Nanobody substitutions against a twin-arginine translocation signal domain-containing protein

Target, a twin-arginine translocation signal domain-containing protein from Myxococcota (possibly a single domain of it): MLAEDPLDGPPVSRRRWLQTGAAILGALTGVGYAGSASAATRVVALGEVASKVRRDERWLERELKKALKAELARIELPKNARDHFVLSVSLTQLFTKQREGRDPKRGEAESTAVISAVLRKAKGGTLHAILRGKATAVDSHVDAREIELSALHGAVHSALRRVPDAIST

Starting binder, a nanobody numbered sequentially along its chain: EVQLVESGGGLVQAGGSLRLSCAASGSISDINLMGWYRQAPGKQRVVVASILSDGDASYSNSVKGRFTISRDNAKNTVYLQMNSLKPEDTAVYYCWLFQFPNRRYWGQGTQVTVSS

Backbone model:
């Protein structure tokens, strides 16, 4: 998000996504993550990725792993780090509810995702930090899996934005 | 920026079939979800079907058993095969996709009209 991270703040309205997203997306979507991902293999490597909820739904773990790889490729990490790290991540909460008793014509859905990211030194496996990511997504008349993926992306962003500071201590 | 190009709409008699296609181009990252919404005259836009990158599909109750969604990941294209069409299926059908980080895109829509 260029001006504001909607996944860490108040839910974005349906009109805002339809009207402003293209301009914001244009500025973000030009970044060459795929072409410049070589740095992601040095300082922080992705370890185990699992869901501790809804374990029969294999897509949750797969989509979590995809989001983690993409976010690690996006964040700027120290080049001359003395230590290398392994980041292991668990989805610990994913709760989706439909709002009732308010205005039924609005048809709002809300999903909250929580992840726990454990950062260990690669040499020796010493626990270095535990980072928690949480996000809530709210929208109207949308695909149920889309709202859950939106919350999942926000939780990943919330946790991983703190990795550079965590490894610098 | 992502562009979505839809095709395959038109006029068909009840009981007939149509196949919609939608190709995504532009700044494509890993697409999480692709699918179709529809909007009938005077009504809200509603979900028809969606599909994850591994082919796991979901359908609204009104189209289960009649519509089939599929995707070609190499072409970033989603398809909707619509069989046993009913007048109630008359709507503008919108392609959409969702990708990291939390980005949703819409096509311009294609008209499907089912006559009795």

All structures and outcomes here are computed predictions, and none has been tested by experiment.

Mutant 1. Carrying Ser53Pro and Asp54Phe in CDR2, the binder is predicted to attach to the target far less firmly than the starting sequence, which stays as the working design. Ser53 only grazes the target helix bearing Arg62, Glu63 and Lys66, while Asp54 lies against Arg62 and forms a salt bridge with it. The mutant has no reliable placement on the target. Phenylalanine removes the charge that pairs with Arg62, and proline restricts the loop backbone, so either could be responsible.

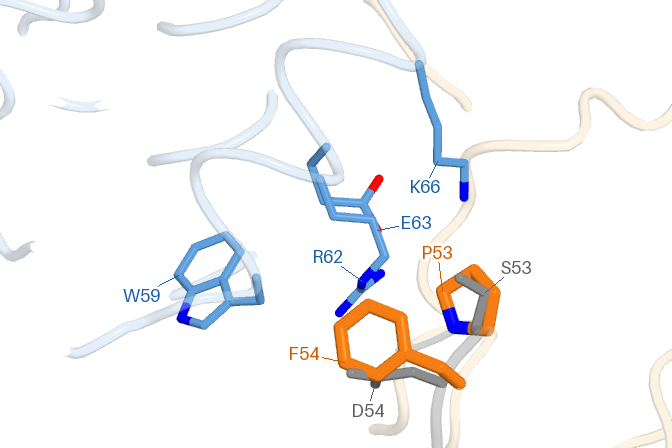
Ser53Pro and Asp54Phe overlaid on the earlier pose near target Trp59, Arg62, Glu63 and Lys66, with old side chains gray, new ones orange and target residues blue. In every panel, a dashed line is a polar contact in that particular model; the discussion ignores those that don't recur across predictions.

Mutant 2. With Asn32His in CDR1 and Arg103Gln in CDR3, predicted affinity falls far below that of the working design. Asn32 hydrogen bonds to target Glu63, whereas the histidine finds no lasting partner. Position 103 makes no steady contact in either form. The binder also shifts, so that its Asp30 leaves target Lys66 and its Ser50 loses its hydrogen bonding to target Arg145. The larger ring may fit poorly at position 32, but the substitutions are not tested apart.

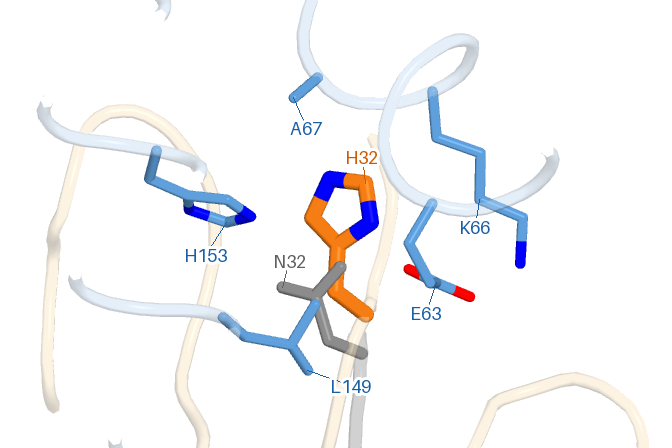
Asn32His with target Glu63, Lys66, Ala67, Leu149 and His153.

Mutant 3. Following Leu33Ile in CDR1 and Ala57Thr in CDR2, computed affinity turns out much lower. Leu33 rests against Arg145, Glu146 and Leu149 on a second target helix, and Ala57 just brushes Arg145. No dependable pose emerges for the mutant. Both new side chains branch next to the backbone, which may crowd this helix or disturb the binder's own fold.

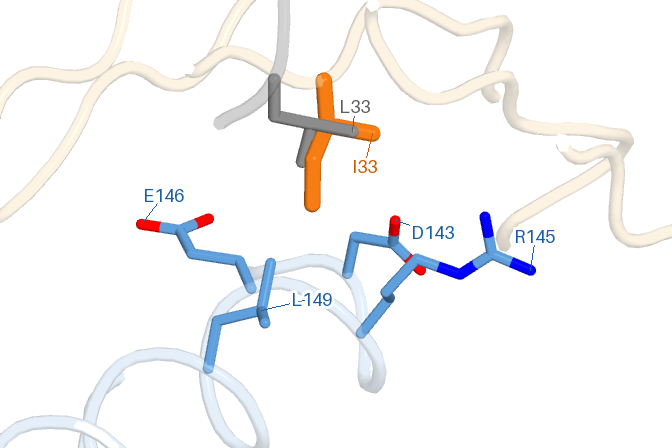
Leu33Ile with target Asp143, Arg145, Glu146 and Leu149.

Mutant 4. The substitutions here are Leu33Tyr and Asp54Glu, and modelled binding worsens sharply. The mutant cannot be placed with confidence, so its new contacts are unknown. Tyrosine puts a large ring where leucine fits against target Arg145, Glu146 and Leu149. Glutamate keeps the charge facing target Arg62 but lengthens the side chain. This mutant alone cannot separate their effects.

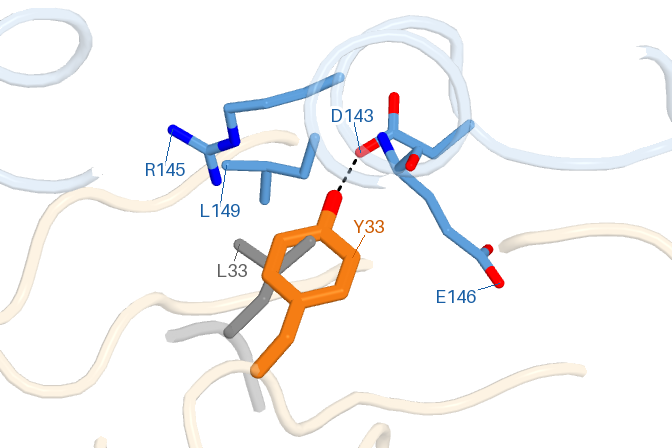
Leu33Tyr with target Asp143, Arg145, Glu146 and Leu149.

Mutant 5. The sequence containing Leu52Ile in CDR2 is expected to bind much more loosely. Isoleucine still lies against target Trp59 and Arg145, as leucine does. The losses are elsewhere: binder Asp30 leaves Lys66, binder Trp96 leaves Asp143, and the backbone of binder Asn102 no longer hydrogen bonds to His153. Moving the branch point may alter how the whole binder sits, although the local contacts do not explain so large a drop.

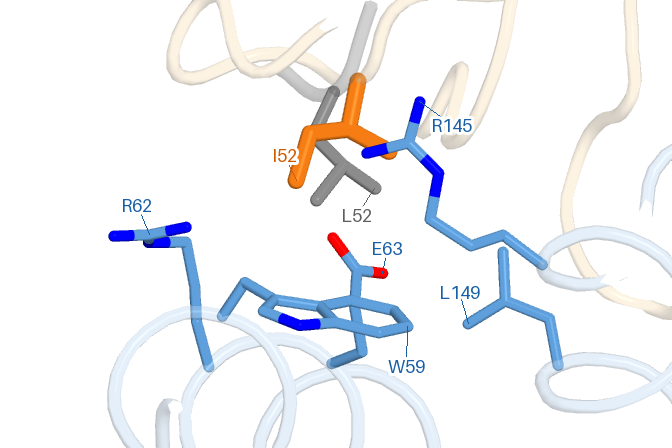
Leu52Ile with target Trp59, Arg62, Glu63, Arg145 and Leu149.

Mutant 6. Ser27Asp in CDR1 renders the binder less sticky toward the target in the prediction. Neither side chain touches the target steadily. Binder Phe100 picks up target Arg74 and binder Asn102 picks up target Arg15, but the contact of binder Asp30 with Lys66 is lost, along with the backbone hydrogen bonds from Ser50 to target Arg145 and from Asn102 to target His153. The effect is presumably indirect, and the working design is unchanged.

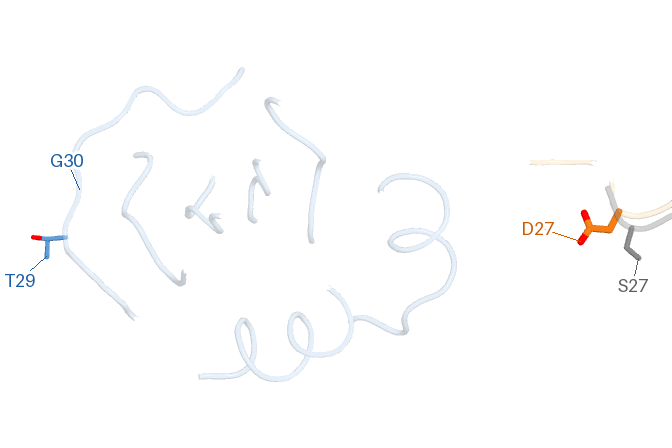
Ser27Asp with target Thr29 and Gly30.

Mutant 7. Carrying Arg104Ile in CDR3, the binder is predicted to hold the target far less firmly. Arg104 forms salt bridges with target Asp139, on a strand, and Glu146, on a helix. Isoleucine is short and nonpolar and can pair with neither, and the mutant finds no reliable pose. This single substitution suggests that the arginine is an anchor of the interface.

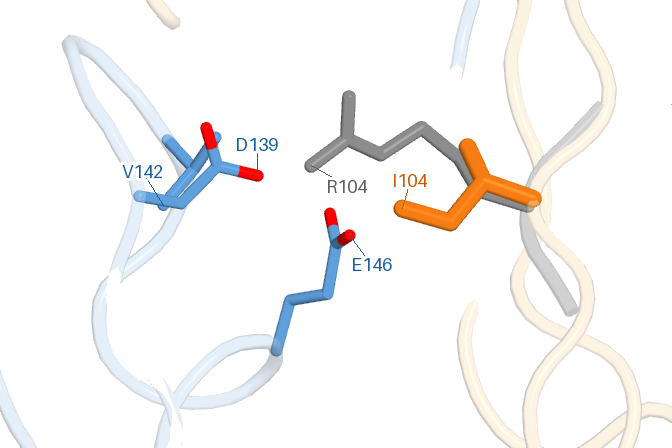
Arg104Ile overlaid on the earlier pose, with target Asp139, Val142 and Glu146.

Mutant 8. With Arg104His, predicted affinity is greatly diminished relative to the working design. The binding pose again becomes uncertain. Histidine can hydrogen bond, but it is shorter than arginine and mostly uncharged at neutral pH. Polarity alone therefore seems insufficient for target Asp139 and Glu146, which appear to need a positive charge with reach.

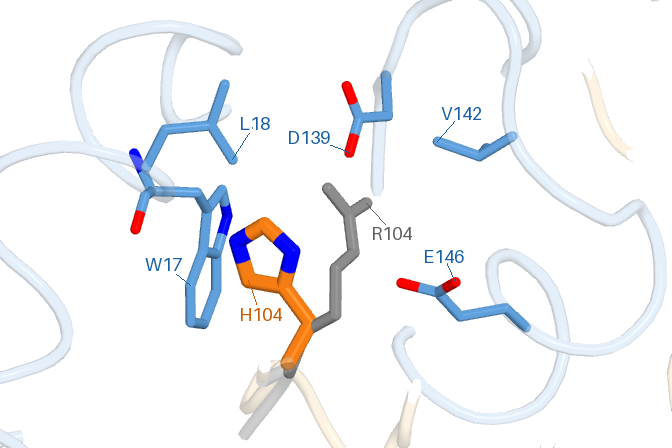
Arg104His overlaid on the earlier pose, with target Trp17, Leu18, Asp139, Val142 and Glu146.

Mutant 9. Following Asp54Glu on its own, computed affinity turns out higher, and this mutant becomes the working design. Glutamate keeps the packing and salt bridge with target Arg62 and also reaches target Lys66. Binder Asp56 switches its salt bridge from Arg145 to Arg62, and binder Asp30 leaves Lys66. The extra methylene probably lets the acid serve both basic residues, outweighing its closeness to the like charge of target Glu63. The result also points to Leu33Tyr as the likely liability in mutant 4.

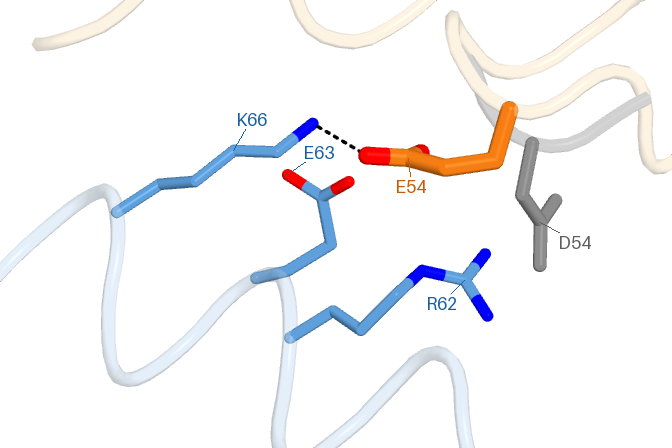
Asp54Glu with target Arg62, Glu63 and Lys66.

Mutant 10. Here Ile31Ser in CDR1 comes with Trp96Asn in CDR3, and modelled binding improves. Ile31 has no steady contact, whereas serine hydrogen bonds to target Glu63 and His153 and rests against Lys66. Trp96 lies against target Asp143 and Glu146 and hydrogen bonds to the latter, while asparagine only skims Glu146.

The pose shifts as well. The backbone of binder Asp30 now hydrogen bonds to Lys66, Val46 meets target His141, and Leu33 moves from Arg145 and Leu149 toward Asp143. Binder Asn32 gives up its bond to Glu63, so that bond is evidently dispensable here. A small hydroxyl may suit this polar patch, and removing the indole may let the binder resettle, but neither substitution can be credited alone. Both enter the working design.

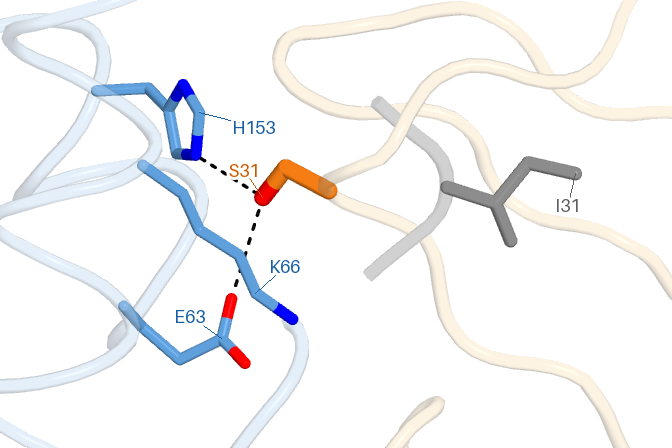
Ile31Ser with target Glu63, Lys66 and His153.

Mutant 11. The sequence containing Leu33Lys and, in CDR3, Phe100Ser is expected to bind far more loosely. In the working design, Leu33 contacts target Asp143 and Glu146, and Phe100 covers target Glu146, Leu149 and His153. The mutant has no dependable pose. Lysine might seem suited to the nearby acids, but target Arg145 is also close, and together the substitutions strip nonpolar surface from the interface. That loss is a plausible cause.

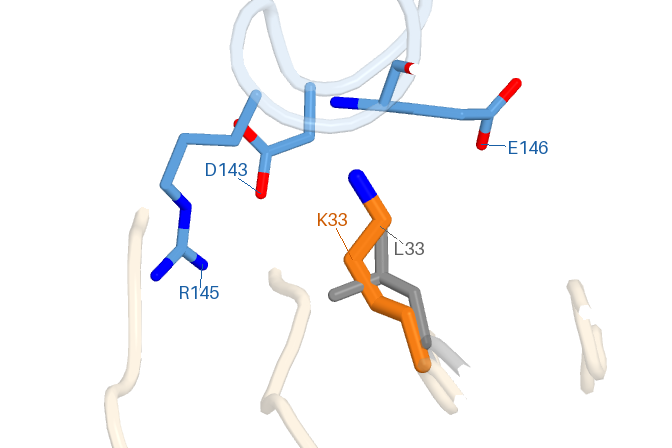
Leu33Lys overlaid on the earlier pose, with target Asp143, Arg145 and Glu146.

Mutant 12. Asp56Ser in CDR2 makes the binder less sticky by prediction. Serine keeps the backbone hydrogen bond to target Arg145 and adds one from its side chain, but the salt bridge with target Arg62 is gone. Binder Ser53 gains a hydrogen bond to Lys66, and binder Pro101 leaves target Trp17. Among these arginines, neutral hydrogen bonds appear to be a poor exchange for a negative charge, and Asp56 is kept.

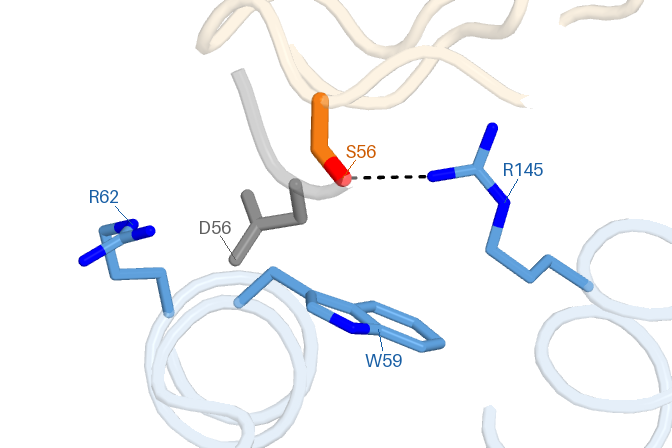
Asp56Ser with target Trp59, Arg62 and Arg145.

Mutant 13. Carrying Phe98Tyr and Arg104Ser in CDR3, the binder is predicted to attach much less firmly. Phe98 lies against target Glu146, while Arg104 pairs with Asp139 and Glu146. The mutant cannot be placed reliably. Given mutants 7 and 8, losing the arginine could account for the whole result, which leaves the effect of tyrosine unknown.

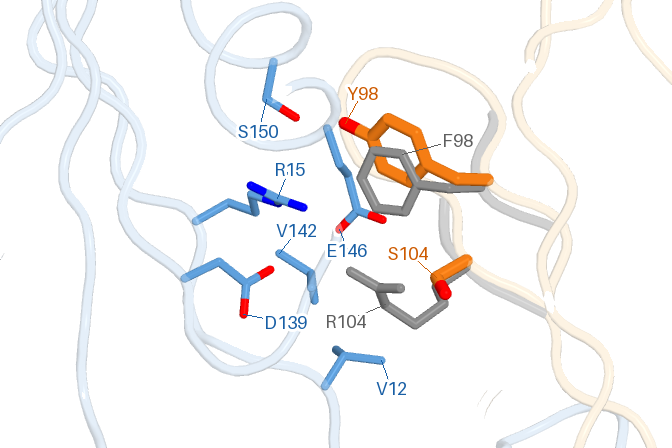
Phe98Tyr and Arg104Ser overlaid on the earlier pose, with target Val12, Arg15, Asp139, Val142, Glu146 and Ser150.

Mutant 14. With Ser31Gly and Leu33Val, predicted affinity is diminished relative to the working design. Glycine loses serine's hydrogen bonds to target Glu63 and His153 and its contact with Lys66. Valine still meets target Glu146 but no longer reaches Asp143, and the backbone bond from binder Asp30 to Lys66 disappears. Both smaller residues give up contacts, so either or both may contribute.

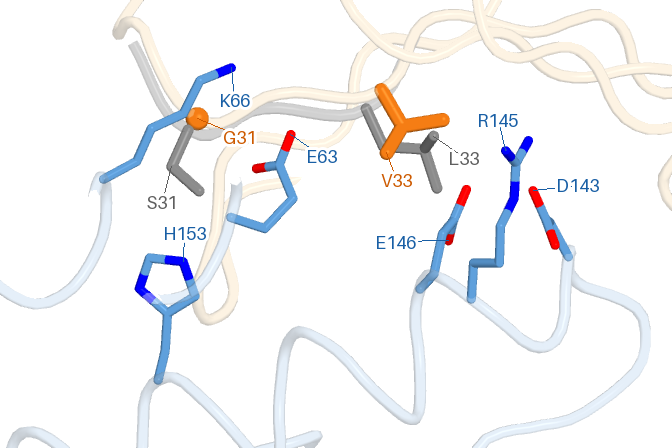
Ser31Gly and Leu33Val with target Glu63, Lys66, Asp143, Arg145, Glu146 and His153.

Mutant 15. Following Ser53Arg in CDR2, computed affinity is essentially unchanged. Arginine, like serine, makes only glancing contact with target Lys66. The side chain probably has room to point into solvent, which would explain why a large positive residue is tolerated beside a lysine. The working design keeps Ser53.

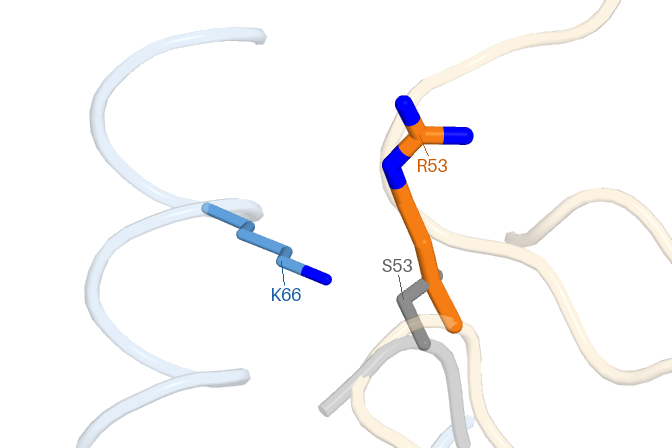
Ser53Arg with target Lys66.

Mutant 16. The substitutions are Glu54Gln and Asp56Phe, and modelled binding worsens greatly. Glu54 forms salt bridges with target Arg62 and Lys66, and Asp56 pairs with Arg62 while its backbone bonds to Arg145. The mutant removes both negative charges and has no reliable pose. This fits mutants 1 and 12 in suggesting that the basic patch needs acidic partners, though the bulk of phenylalanine may add to the loss.

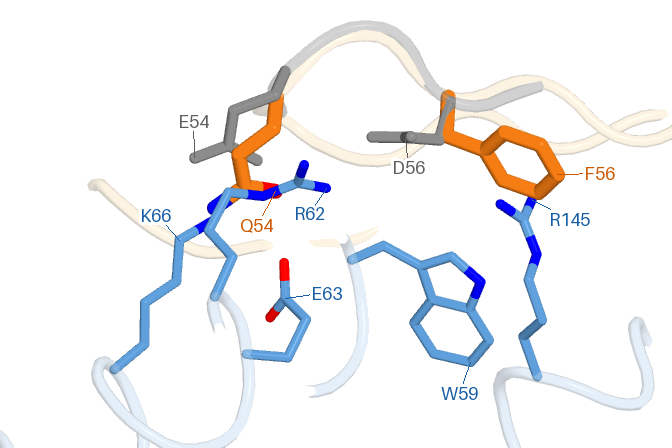
Glu54Gln and Asp56Phe overlaid on the earlier pose, with target Trp59, Arg62, Glu63, Lys66 and Arg145.

Mutant 17. The sequence containing Phe100Pro in CDR3 is expected to bind more tightly, and it becomes the working design. Proline gives up the contact with target Glu146 but stays against Leu149 and His153. Binder Leu33 regains target Arg145, and in the framework Tyr37 hydrogen bonds to the backbone of Asp143 while Val47 rests against that residue. Binder Val46 and Val47 both leave target His141. An aromatic ring is evidently unnecessary here. Proline may supply enough nonpolar surface while stiffening the loop.

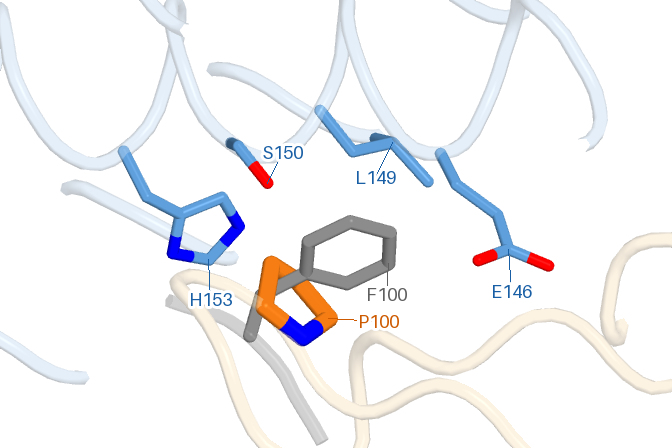
Phe100Pro with target Glu146, Leu149, Ser150 and His153.

Mutant 17 is the best design overall, carrying Ile31Ser, Asp54Glu, Trp96Asn and Phe100Pro. It is predicted to bind far better than the starting nanobody, and its interface is modelled with confidence.

Final sequence: EVQLVESGGGLVQAGGSLRLSCAASGSISDSNLMGWYRQAPGKQRVVVASILSEGDASYSNSVKGRFTISRDNAKNTVYLQMNSLKPEDTAVYYCNLFQPPNRRYWGQGTQVTVSS

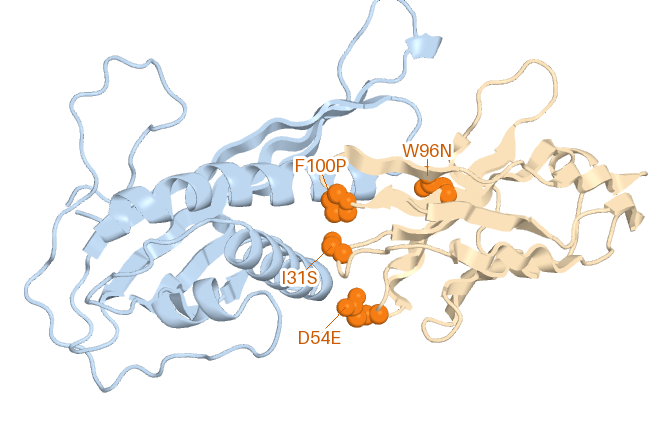
The final complex, with the target pale blue, the binder pale orange and the side chains that differ from the start as orange spheres.

The predictions favor a binder that matches the target's opposite charged patches. Target Arg62 and Lys66 call for acids in CDR2, with glutamate preferred to aspartate at position 54 and aspartate to serine at 56. Target Asp139 and Glu146 call for arginine at binder position 104, where every replacement tried lowers predicted binding sharply.

Between these patches, the predictions favor close-fitting nonpolar side chains: binder Leu52 against target Trp59 and Arg145, Leu33 against Asp143, Arg145 and Glu146, and Pro100 against Leu149 and His153. Small polar residues are favored as a pair at 31 and 96, with Ser31 bonding to target Glu63 and His153. Binder Tyr37, Gln44, Val47 and Ser50 meet the target from the His141 loop to Glu146, but their preferences are untested. Position 53 tolerates arginine without gain.

The changes to avoid, by these predictions, are neutralizing positions 54, 56 or 104, putting isoleucine at 52, and adding an acid at 27. Replacing Leu33 also looks risky, since every mutant that does so fares worse, although each carries a second substitution.